Interviewer: How does an antibody grip a small helical surface where an exposed tryptophan sits among both acidic and basic side chains? The target is the LuxR-type helix-turn-helix domain of VjbR from Brucella abortus.

Its sequence is: ANSVASLLTPREVDCLRWAANGKTDGEIAEILSIARWTVVTYLQNAKIKLNCSNRTSAVATALSLG

The starting antibody Fv is: VH: QVQLVQSGAEVKKPGSSVKVSCKASGGSIRNSGISWVRQAPGQGLEWMGWIVTKEGLANYAQKFQGRVIITADESSNTAYMELNSLKSEDTAVYYCAKELFTYSSSGRIDYLAAFDIWGQGTMVTVSS VL: DIVLTQTPLSLPVSLGDQASISCRSSQSLLDEDGDTYLHWYLQKPGQSPKLLIYKVSNRASGVPDRFSGSGSGTDFTLKISRVEAEDLGVYFCSQVYEDASTTFGAGTKLELK

Designer: It has to cover the nonpolar patch while satisfying the polar groups around it. The structures and binding effects here are model predictions, so experiments might disagree. Numbering runs sequentially along the heavy chain (HC) and the light chain (LC).

Interviewer: What does HC N59Y do in CDR-H2?

Designer: Predicted affinity is about the same, so the starting design remains the current lead. HC Asn59 only grazes target Thr41, while tyrosine lies against both Thr41 and Gln44. That extra coverage brings no clear return.

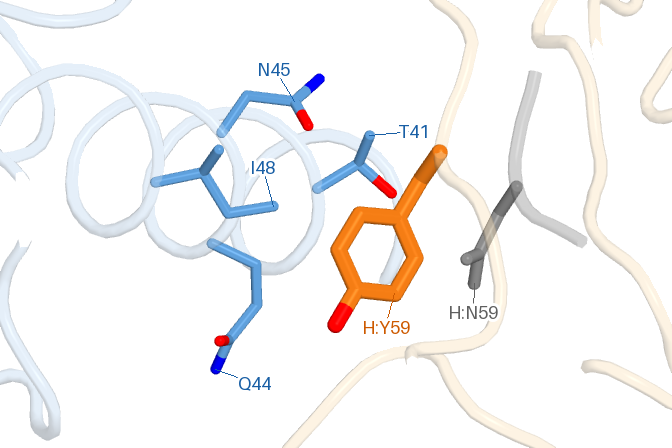
HC N59Y near target Thr41, Gln44 and Asn45, with the old side chain gray, the new one orange and target residues blue. Here and below, any dashes link polar atoms that lie close in one sampled model; some don't hold up in repeat predictions, and the text doesn't count them.

Interviewer: And HC L57Q, in the same loop?

Designer: It makes little difference to predicted affinity and is left out. Leucine rests on target Thr38, Thr41 and Tyr42, and glutamine retains all but Thr41. Nearby, HC Glu55 swaps hydrogen-bond partners. The position seems to tolerate a polar side chain.

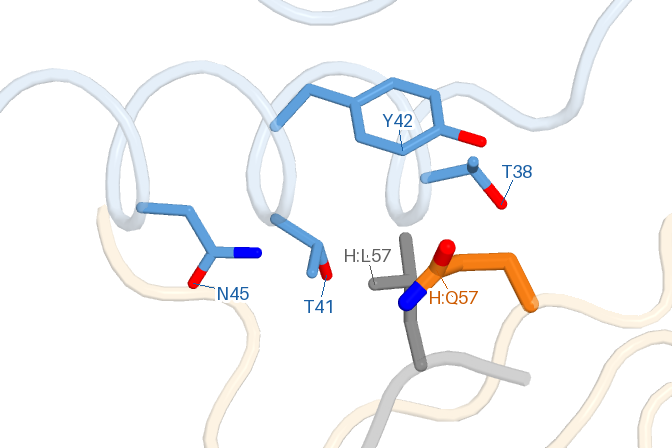
HC L57Q beside target Thr38, Thr41 and Tyr42.

Interviewer: What about LC Y37W in CDR-L1?

Designer: Predicted affinity increases, making this the current lead. The tyrosine contacts target Trp37, while tryptophan reaches target Arg36 as well. Its broader ring probably suits a spot where it can cover an aromatic and an arginine together.

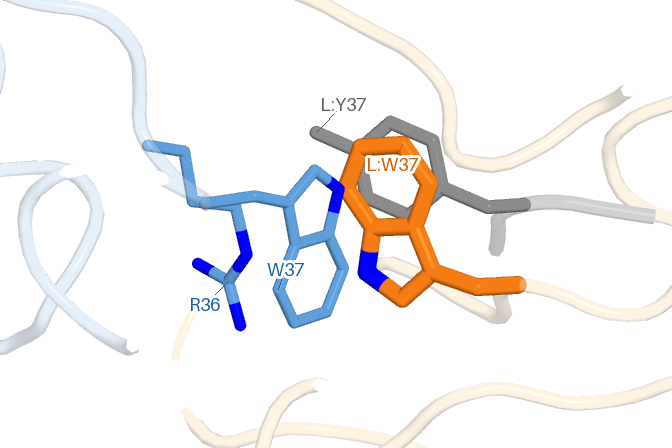
LC Y37W with target Arg36 and Trp37.

Interviewer: This round combines HC I109V and Y111V in CDR-H3 with LC E98K in CDR-L3. What happens?

Designer: The set is expected to hurt and is dropped. In the lead, HC Tyr111 rests on target Ala35 and hydrogen-bonds through its backbone to target Trp37. HC Ile109 skims target Ile34 and Ala35, and LC Glu98 skims target Val40 and Arg55. The variant has no reliably modelled arrangement. Losing the ring or placing lysine near arginine could matter, but the changes cannot be separated.

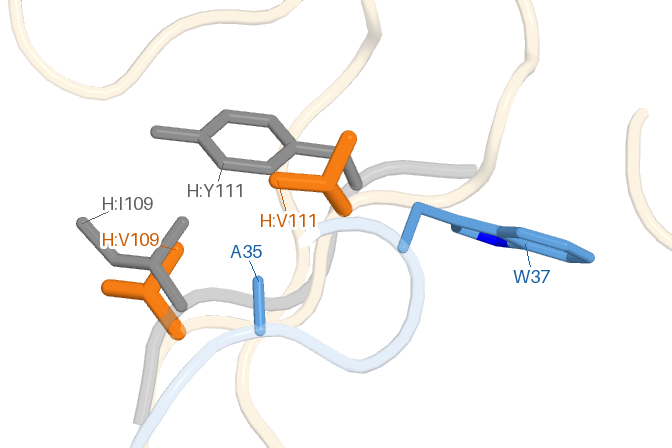
HC Y111V and I109V near target Ala35 and Trp37.

Interviewer: How does HC I109P fare alone?

Designer: Predicted affinity holds level, and the lead stays. Isoleucine brushes target Ile34 and Ala35, and proline brushes only Ala35. This side chain apparently contributes little to the interface.

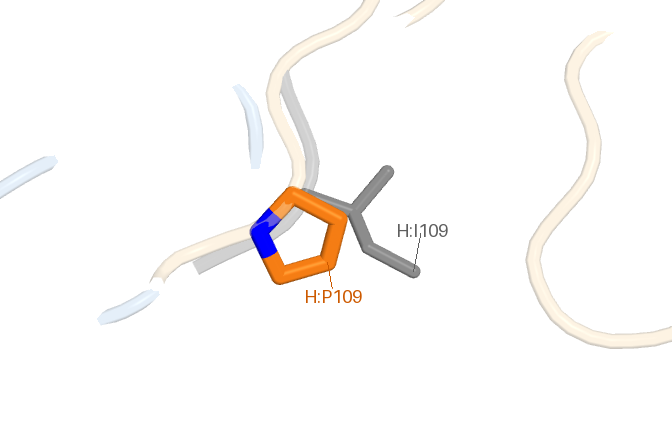
HC I109P, with no target residue close enough to draw.

Interviewer: What comes of HC V52Y in CDR-H2?

Designer: It is expected to help and joins the current lead. Valine hardly reaches target Thr38, whereas tyrosine lies against target Ala35 and Trp37. HC Glu55 also gains a hydrogen bond to the target Ala35 backbone, though LC Asp31 loses its salt bridge to target Arg36. The ring plausibly fills space that valine leaves open.

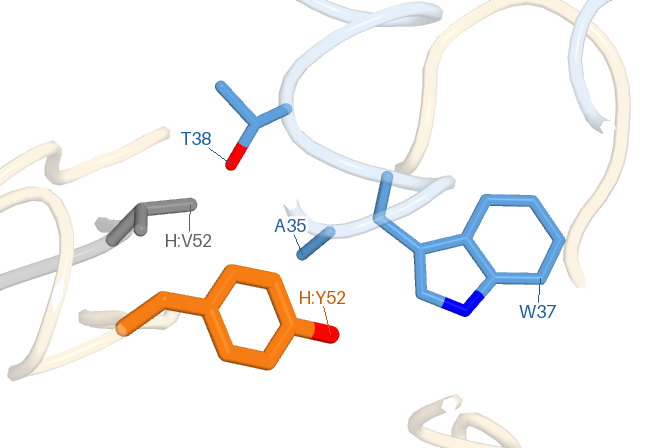
HC V52Y beside target Ala35, Trp37 and Thr38.

Interviewer: And HC E55A, three residues along?

Designer: Predicted affinity decreases sharply, so glutamate stays. It contacts target Ile34 and Thr38 and hydrogen-bonds to the Ala35 backbone. With alanine, the complex cannot be modelled with confidence. A methyl group has neither that reach nor a hydrogen-bond acceptor, which suggests the glutamate anchors this loop.

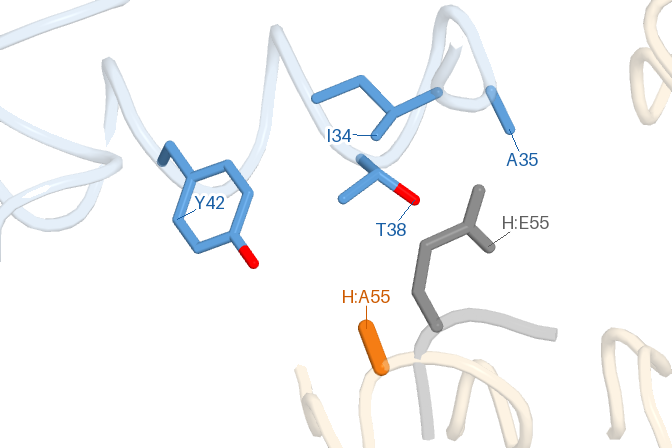
HC E55A with target Ile34, Ala35, Thr38 and Tyr42.

Interviewer: What does LC Y97D do in CDR-L3?

Designer: It is expected to hurt badly and is discarded. Tyrosine only grazes target Trp37 and Val40, and aspartate grazes Trp37, so direct contacts hardly explain the loss. Elsewhere, salt bridges to target Arg36 change hands and HC Glu55 loses its bond to the target backbone. The ring may support the antibody's own loops.

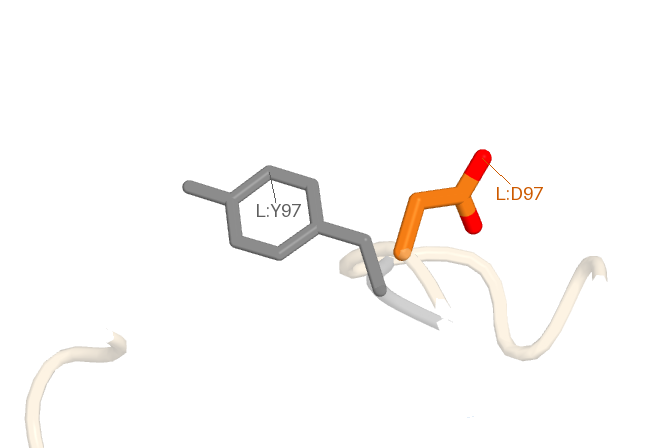
LC Y97D, with no target residue near enough to show.

Interviewer: What about HC F101Y and R108Y in CDR-H3, together with LC W37Y?

Designer: Predicted affinity decreases, and none is kept. HC Arg108 contacts target Ala29 and Ser33, forms a salt bridge with Glu30 and hydrogen-bonds to the Ile34 backbone. Its replacement only rests on Glu30. Neither residue at HC 101 steadily touches the target. LC Tyr37 keeps both target contacts and adds a hydrogen bond to Arg36, but it undoes an earlier favorable change. That reversal may contribute, though this round isolates nothing.

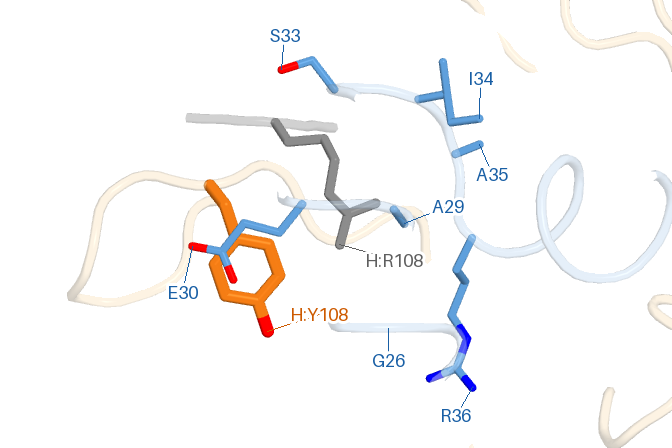
HC R108Y near target Ala29, Glu30, Ser33 and Ile34.

Interviewer: And LC D99S, in CDR-L3?

Designer: With predicted affinity essentially unchanged, the lead stands. Aspartate lies against target Gln44, while serine merely brushes target Val40. Neither the charge nor that contact seems important.

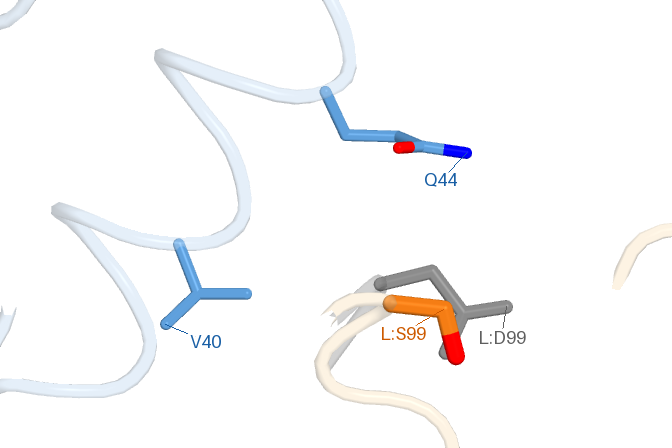
LC D99S with target Val40 and Gln44.

Interviewer: What happens when HC R108Y and LC D99S come with LC E32N in CDR-L1?

Designer: Predicted affinity increases, and all three enter the current lead. HC Tyr108 gives up arginine's salt bridge to target Glu30 but rests on Ala29 and Glu30 and hydrogen-bonds to the Arg36 backbone. It also removes a positive charge near target Arg36. LC Asn32 keeps glutamate's contact with target Thr24 and adds a hydrogen bond to the Asp25 backbone. LC Ser99 makes only glancing contact and had little effect alone, so the other two are likelier contributors, though neither is isolated.

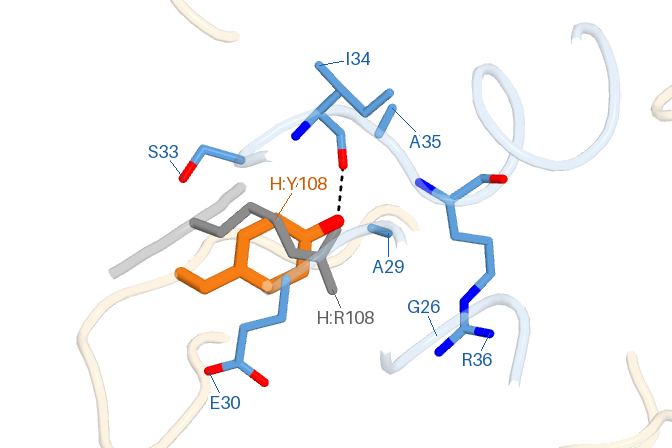
HC R108Y near target Ala29, Glu30 and Arg36.

Interviewer: How about HC W50M in CDR-H2, HC S106Y in CDR-H3 and LC A100K in CDR-L3?

Designer: Together they are expected to hurt greatly, so the lead is unchanged. HC Trp50 lies against target Trp37, while methionine finds no stable contact. HC Tyr106 trades serine's hydrogen bond to target Glu30 for packing. LC Lys100 keeps alanine's contact with target Trp37 but loses Val40. A disrupted enclosure around that tryptophan is a plausible cause, but no single change can be blamed.

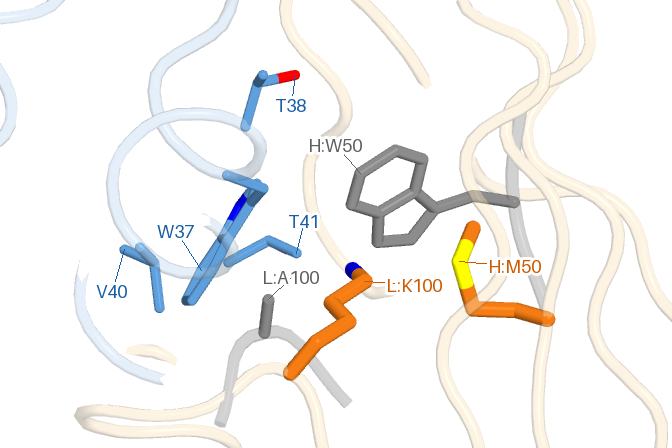
LC A100K and HC W50M around target Trp37, Val40 and Thr41.

Interviewer: What does HC N59D do?

Designer: Predicted affinity decreases steeply, and asparagine stays. It scarcely touches target Thr41, yet aspartate leaves no trustworthy model of the complex. Contacts don't explain this. Since the much larger tyrosine was tolerated earlier, negative charge is a likelier problem than size.

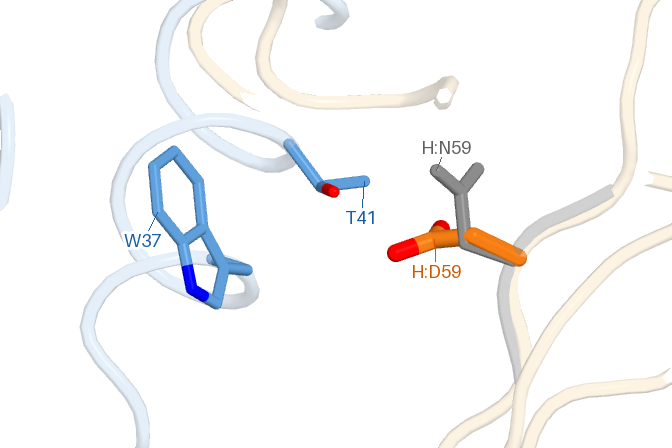
HC N59D laid onto the earlier design's pose, near target Trp37 and Thr41.

Interviewer: And HC Y52L?

Designer: The result is a large decrease in predicted affinity, so tyrosine remains. Leucine contacts target Trp37 and Thr38 but misses Ala35. HC Glu55 also loses its hydrogen bond to target Thr38, and HC Asp110 its salt bridge to target Arg36. Both valine and leucine trail tyrosine, suggesting that its long, flat shape matters more than hydrophobicity alone.

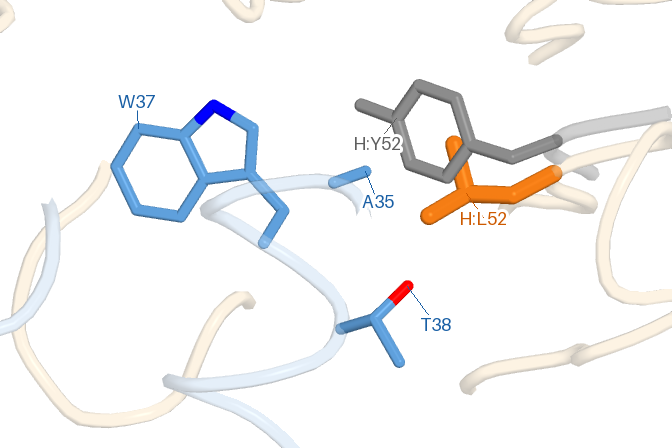
HC Y52L with target Ala35, Trp37 and Thr38.

Interviewer: What about LC D33S in CDR-L1?

Designer: This is expected to hurt severely and is not kept. Aspartate hydrogen-bonds to target Thr24 and the Gly26 backbone and forms a salt bridge with Arg36. The serine variant cannot be placed on the target with confidence. A short, neutral hydroxyl probably cannot replace a carboxylate serving three partners.

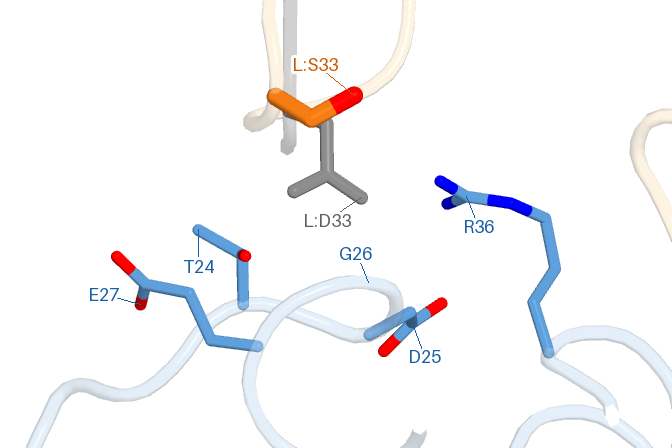
LC D33S laid onto the earlier design's pose, near target Thr24, Gly26 and Arg36.

Interviewer: Which design comes out best overall?

Designer: The one carrying HC V52Y and R108Y with LC E32N, Y37W and D99S. Its predicted affinity is far above the starting design's, with moderate confidence in the modelled interface.

Its sequence is: VH: QVQLVQSGAEVKKPGSSVKVSCKASGGSIRNSGISWVRQAPGQGLEWMGWIYTKEGLANYAQKFQGRVIITADESSNTAYMELNSLKSEDTAVYYCAKELFTYSSSGYIDYLAAFDIWGQGTMVTVSS VL: DIVLTQTPLSLPVSLGDQASISCRSSQSLLDNDGDTWLHWYLQKPGQSPKLLIYKVSNRASGVPDRFSGSGSGTDFTLKISRVEAEDLGVYFCSQVYESASTTFGAGTKLELK

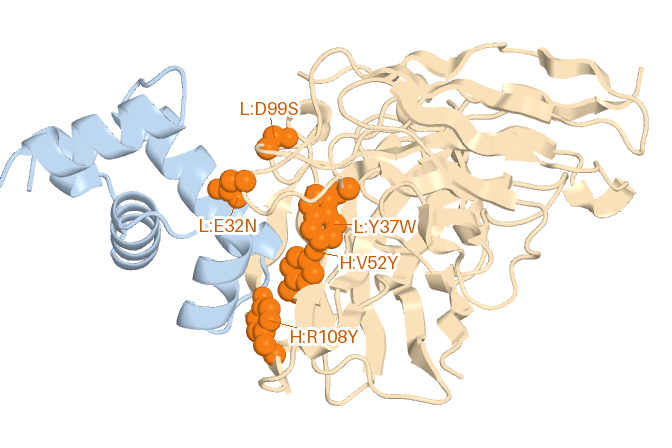
The final complex, with the target pale blue, the binder pale orange and side chains that differ from the start as orange spheres.

Interviewer: So what does this target want from a binder?

Designer: The predictions favor aromatic rings around target Ala35, Arg36 and Trp37, especially HC Tyr52 and LC Trp37, with HC Trp50 and Tyr111 alongside. They also favor precisely placed carboxylates: HC Glu55 by target Ala35 and Thr38, and LC Asp33 by target Thr24, Gly26 and Arg36. Neutral hydrogen-bonding side chains at HC 108 and LC 32 are favored as part of a combination, while HC 57, HC 109 and LC 99 appear tolerant. The predictions argue against trimming the two carboxylates, making HC 52 aliphatic, or putting aspartate at HC 59 or LC 97, even though those two positions hardly touch the target.